# Variants of a minibinder against a GST N-terminal domain-containing protein

The target is a bacterial GST N-terminal domain-containing protein.

Target sequence: MSNVIVYTLRNCPTCDVARAALRERGIEFEERRVDENEEWWEEALKYAFTVPIIIWDEDDVEVGWEGDHG

Starting binder: PLPISRAEQERLKERVVRLVNAHPNDLERLRREVIAAFDETFGGLSEMMRRMIDKTFEEMAELPLKTADARKRTYTEYLLQLVSALVNMHNQ

Modelled complex:
């Protein structure tokens, strides 16, 4: 099972690009929409002040997607 | 409650920027002013909105920001992200 976690917001073009790219690559992931869950909001803030935030299986944290965010 | 338009969201973001620039060294005052701005804009704050605001200010208070310029930049980014999240939540 993939352990990839992605923190996102709605109305976030970079989040849309990241999601589409992960799906195109066949990578399964758990999406955590921080505007729908305050616990996910708090979790995301401990990593960064912007989305998307991607947590890869090996605890590799990526903030943004290909140099973009928002 | 009526949805917040894109123009209203942009005006709220501009108001937040002005508040951060006015109070970069006084998080307690910034918090009160930001809550007032959000309350006015959204016509009240839900419990979840209030908790998200509180968690954001708790995180900001823990940051080791040494200059007013660093605080202005960083607090602005945290609070603009919060605006986007709250508008999404409100408009849902």
């Amino acid at each position: 099972m993939s352990n990839v976690i992605v923190y996102t917001l709605r109305n976030c073009p970079t989040c849309d690009v990241a999601r589409a790219a992960l799906r195109e690559r066949g990578i399964e992931f758990e999406e955590r929409r921080v505007d729908e869950n305050e616990e996910w909001w708090e979790e995301a803030l401990k990593y960064a002040f912007t989305v998307p935030i991607i947590i890869w299986d090996e605890d590799d944290v990526e903030v943004g997607w290909e140099g973009d965010h928002g | 409650p009526l949805p917040i338009s894109r123009a209203e969201q942009e005006r709220l973001k501009e108001r937040v920027v002005r508040l951060v620039n006015a109070h970069p060294n006084d998080l307690e005052r910034l918090r009160r002013e930001v809550i007032a701005a959000f309350d006015e804009t959204f016509g009240g704050l839900s419990e979840m909105m209030r908790r998200m605001i509180d968690k954001t200010f708790e995180e900001m208070a823990e940051l080791p920001l040494k200059t007013a310029d660093a605080r202005k930049r960083t607090y602005t980014e945290y609070l603009l992200q919060l605006v986007s999240a709250l508008v999404n939540m409100h408009n849902q």

All structures here are models, and every effect on binding is predicted from them rather than measured.

1. Suppose the binder takes A85→I, in helix 4, where alanine rests against target W41. Would that be an upgrade? No, predicted binding is more of a wash. Isoleucine touches target L9, V34 and D35 instead, apparently an even trade. The starting design remains the parent, the best design so far, on which each trial builds.

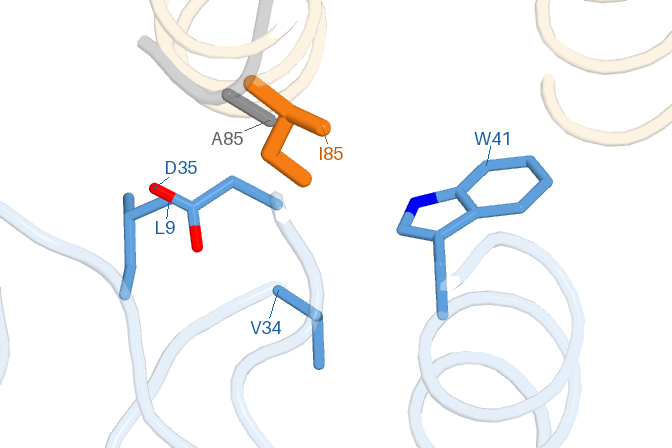
A85→I, with the old side chain gray, the new one orange, and target L9, V34, D35 and W41 blue. Throughout, dashed lines are the polar contacts of just the one model drawn; the text counts only contacts that most of the models share.

2. Would E77→S, which shortens a helix 4 side chain lying against target F49, disrupt binding? Yes, predicted binding is badly disrupted. The variant cannot be placed reliably on the target, so its contacts are unknown. Serine may be too short to support F49.

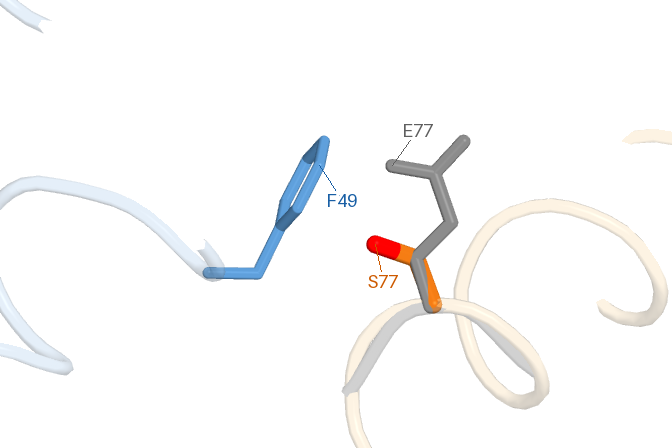
E77→S, overlaid on the parent's pose beside target F49.

3. Suppose E77→M were introduced at that same contact with target F49. What would happen to binding? It is predicted to weaken sharply, again with no dependable bound structure. Methionine is long, so length alone cannot explain both results. Glutamate's charge may matter, though its contacts do not show how.

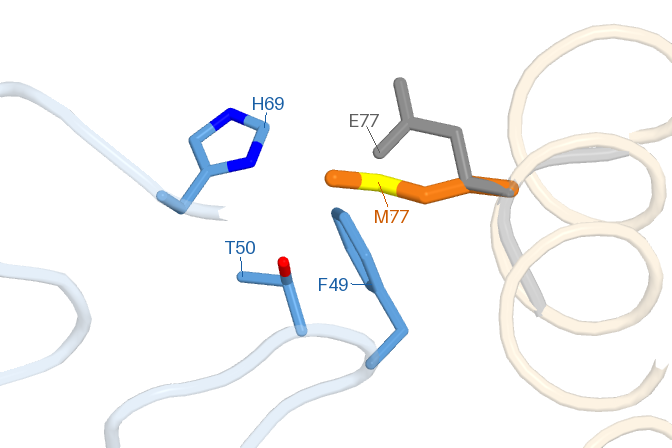
E77→M, overlaid on the parent's pose near target F49, T50 and H69.

4. Is L82→P with A85→L, replacing two helix 4 residues that touch target W41, an upgrade over the parent? No, it is a large predicted downgrade, and no trustworthy complex emerges. Proline probably distorts the helix, but the trial does not separate the two swaps.

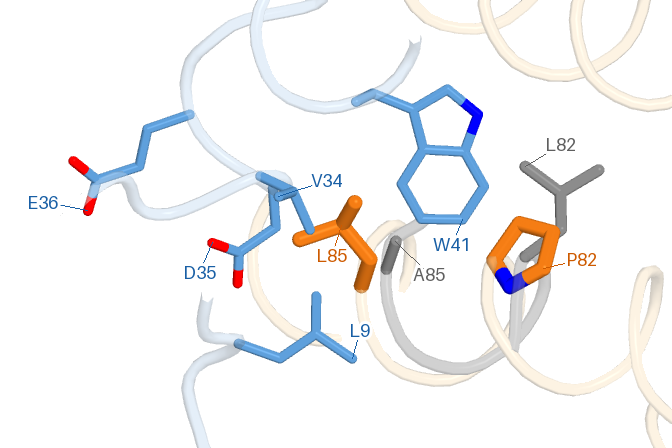
L82→P and A85→L, overlaid on the parent's pose near target L9, V34, D35, E36 and W41.

5. How does predicted affinity change with Y78→A, where the helix 4 tyrosine lies against target L45 and F49? It rises greatly. Alanine still touches F49, while in the binder's helix 3, K55 reaches target L45, and E59 and M60 reach target F49. The bulky ring may have been holding that helix away from this hydrophobic patch. This variant becomes the parent.

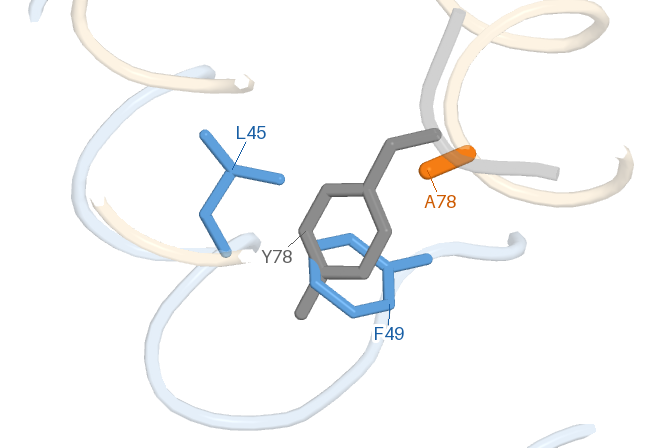
Y78→A beside target L45 and F49.

6. Is L82→F, which enlarges a leucine resting on target W41, worth pursuing? No, it is predicted to bind worse. Phenylalanine still meets W41, but binder T56 loses its hydrogen bond to that tryptophan, and binder R51 and K55 lose packing against target E38 and E42. The rigid ring probably nudges helix 3 aside.

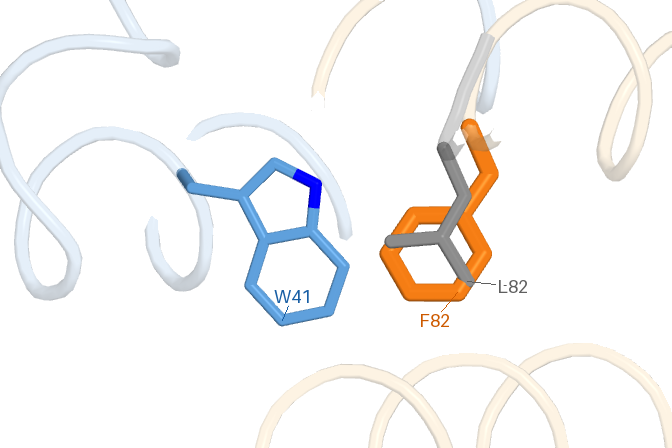
L82→F beside target W41.

7. Binder N88, in helix 4, hydrogen-bonds with target R10, N11 and D35. Would swapping in N88→W be an upgrade? No, it is a steep downgrade in predicted binding. Tryptophan lies against target R10, D35 and E36 but makes none of those bonds. These polar loops seem to need a compact group that both donates and accepts hydrogen bonds.

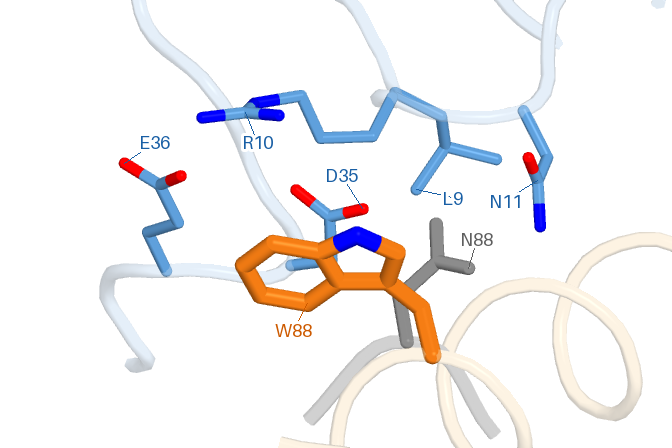
N88→W among target L9, R10, N11, D35 and E36.

8. In helix 3, binder R51 forms a salt bridge with target E38, and binder T56 hydrogen-bonds to target W41. Would R51→Y with T56→Y disrupt binding? Yes, severely, according to the prediction. Y51 hydrogen-bonds to target E42, while Y56 keeps the bond to target W41 and also presses on L45 and F49. The lost salt bridge, crowding at position 56, or both could be responsible.

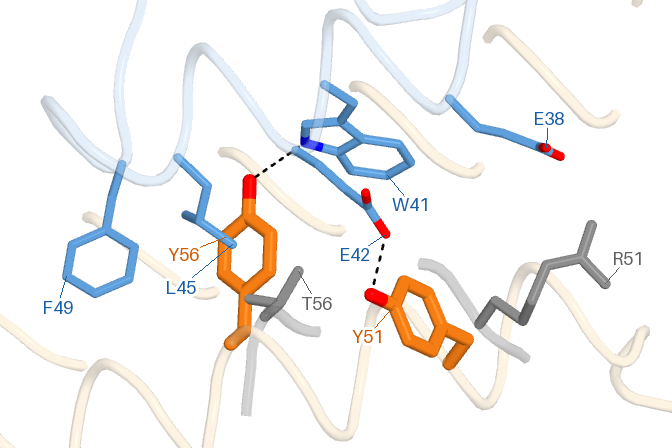
R51→Y and T56→Y with target E38, W41, E42, L45 and F49.

9. Suppose M60→L were introduced where helix 3 touches target F49. What would happen to binding? Little change is expected. Leucine keeps the contact, suggesting that either hydrophobic side chain serves, and the parent stays as it is.

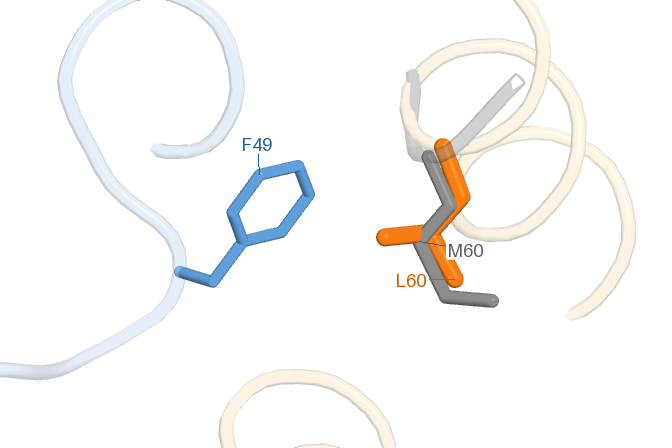
M60→L beside target F49.

10. Is N88→E, replacing the asparagine bonded to target R10, N11 and D35, an upgrade over the parent? No, it is a predicted downgrade. Glutamate keeps a hydrogen bond only to N11 and brings its negative charge close to D35. Repulsion and the lost bonds are the likely costs.

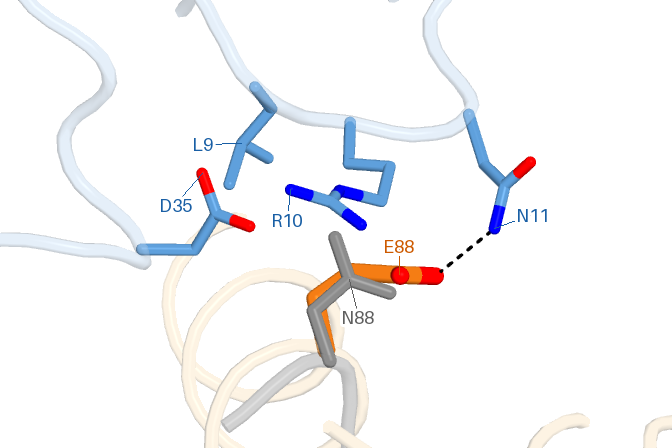
N88→E among target L9, R10, N11 and D35.

11. What happens to predicted affinity with E59→M, at a helix 3 position touching target L45 and F49? It holds steady, and the swap is not kept. Methionine touches the same pair, while binder Q81 loses a hydrogen bond to the backbone of target F49, perhaps offsetting a better hydrophobic match.

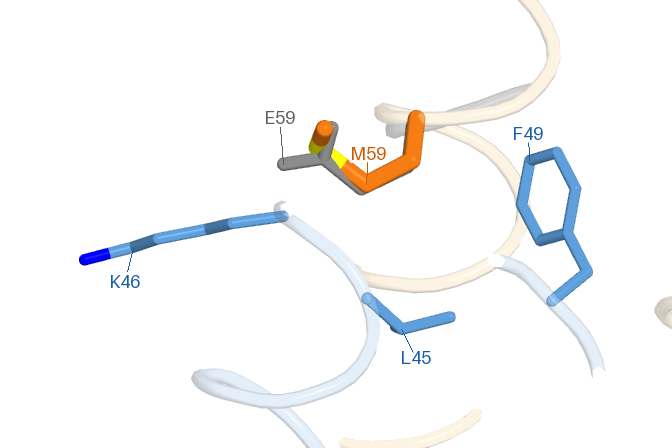
E59→M near target L45, K46 and F49.

12. Binder K55 lies against target E42 and L45, near the like-charged K46, while binder T56 bonds to target W41. Is K55→E with T56→W worth pursuing? No, it is predicted to bind far worse. No reliable binding arrangement is found. Glutamate might repel E42 and tryptophan might not fit, but neither swap is tested alone.

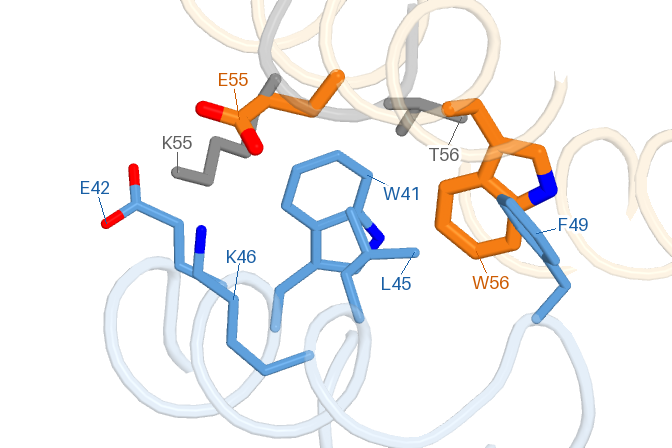
K55→E and T56→W with target W41, E42, L45, K46 and F49.

13. Suppose L82→M replaces the leucine against target W41. Would that be an upgrade? No, the prediction is roughly a tie, so leucine stays. Methionine preserves the contact, and its flexibility probably lets it fit where phenylalanine fits poorly.

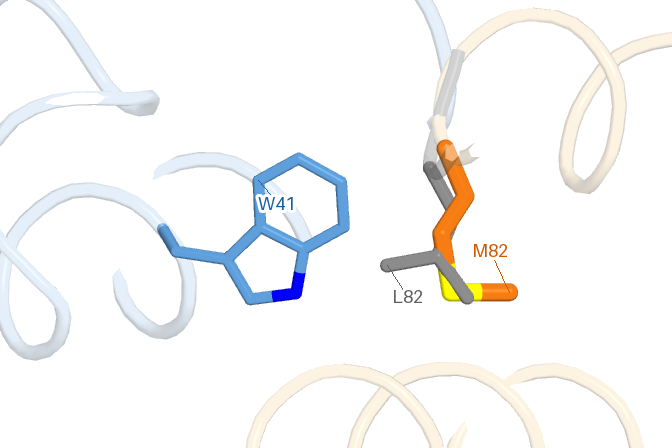
L82→M beside target W41.

14. In helix 3, binder E47 has no lasting contact with the target, while binder E59 touches target L45 and F49. Would E47→G with E59→V disrupt binding? No, predicted binding improves. Glycine likewise makes no consistent contact, and valine keeps both neighbors. Compact valine may suit this hydrophobic patch, but methionine there brings no gain, and the contacts do not reveal which swap helps. Both pass into the new parent.

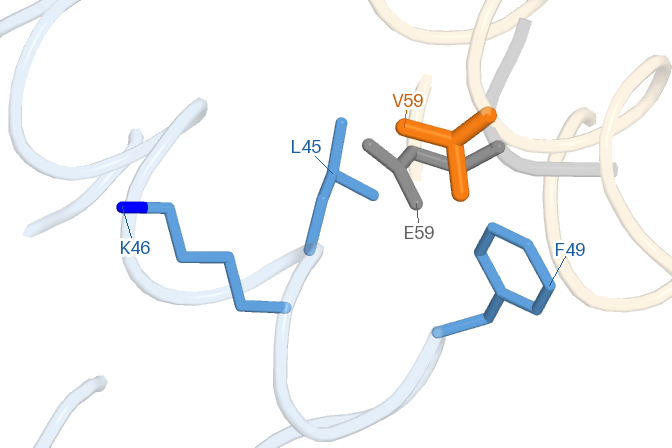
E59→V near target L45, K46 and F49.

15. Binder Q81, in helix 4, touches target L9, W41, T50 and V51 and hydrogen-bonds to the backbone of F49 and V51. What would Q81→F do to binding? It is expected to improve it. Phenylalanine gives up the hydrogen bonds but keeps the packing and extends it to target L45 and F49. Filling this largely hydrophobic hollow seems to outweigh the loss, and the swap joins the parent.

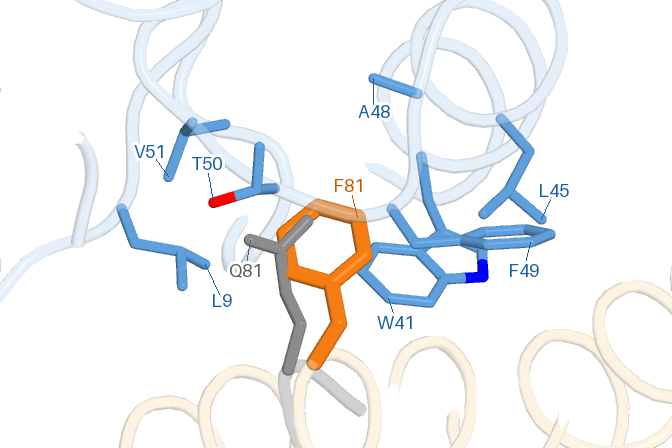
Q81→F among target L9, W41, L45, A48, F49, T50 and V51.

16. Binder F81 now occupies that hollow, and binder A85 touches target D35 and W41. Is F81→D with A85→M an upgrade over the parent? No, it is a major predicted downgrade. Aspartate reaches only target F49 and T50, while methionine meets target L9, W41 and V51. A charge in hydrophobic surroundings is plausibly costly, though methionine may contribute too.

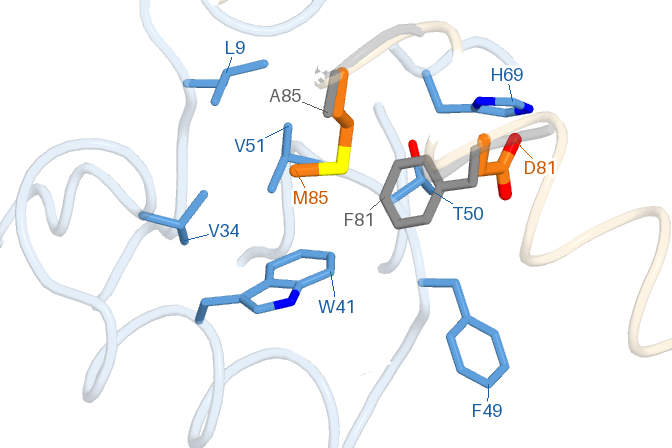
F81→D and A85→M, with the parent overlaid on the new pose, near target L9, W41, F49, T50 and V51.

17. How does predicted affinity respond to F81→P, which replaces the ring nestled among target L9, W41, L45, F49, T50 and V51? It falls. Proline touches only F49 and T50, probably leaving the hollow underfilled and perhaps straining helix 4.

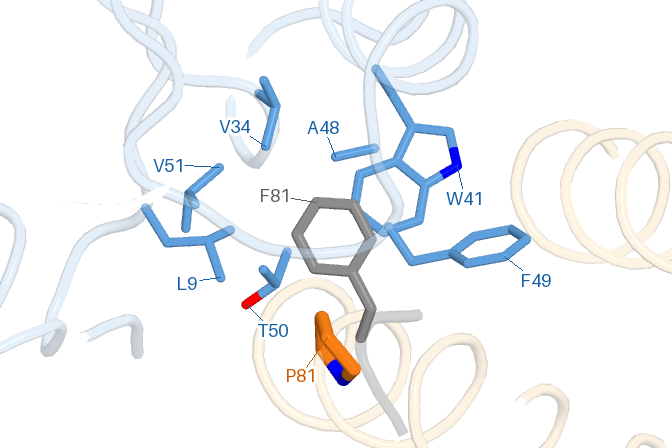
F81→P near target L9, W41, F49, T50 and V51.

18. Is M52→W, where helix 3 rests on target E38 and W41, worth pursuing? Not for binding, which is predicted to stay about the same. Tryptophan adds contacts with target D35, E36 and N37 and a hydrogen bond to the backbone of V34. However, binder M48 parts from target E38 and binder A85 from target D35, which may cancel the gain.

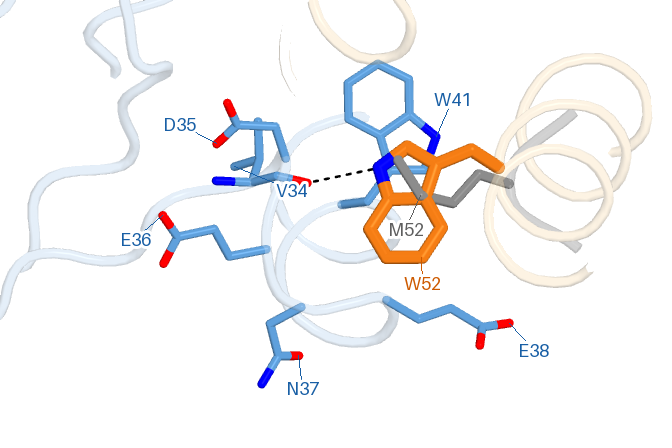
M52→W among target V34, D35, E36, N37, E38 and W41.

The best design comes from trial 15. It carries E47→G, E59→V, Y78→A and Q81→F, has a confidently modeled interface, and is predicted to bind far better than the start.

Final binder: PLPISRAEQERLKERVVRLVNAHPNDLERLRREVIAAFDETFGGLSGMMRRMIDKTFEVMAELPLKTADARKRTYTEALLFLVSALVNMHNQ

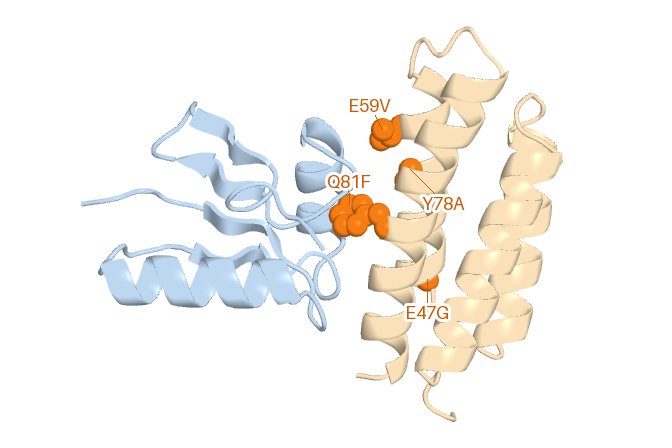
The final complex, with the target pale blue, the binder pale orange, and side chains that differ from the start as orange spheres.

The predictions favor a binder that covers target W41, L45 and F49 with hydrophobic side chains of well-matched size. On the binder, that means an aromatic ring at 81, a small residue at 78, and leucine or methionine at 82. Valine at 59 is favored together with glycine at 47, though their separate effects are unknown. Positions 52, 60 and 85 tolerate the hydrophobic replacements tried singly, without benefit.

Around this core, the predictions favor keeping binder N88 for its hydrogen bonds to target R10, N11 and D35, and binder E77 beside target F49. They also support binder R51 and K55 opposite target E38 and E42, and the small, polar binder T56 against target W41, although that evidence comes only from paired swaps. They argue against proline in helix 4, aromatic bulk at 78, 82 or 88, and negative charge at 88 or, less certainly, at 55 and 81.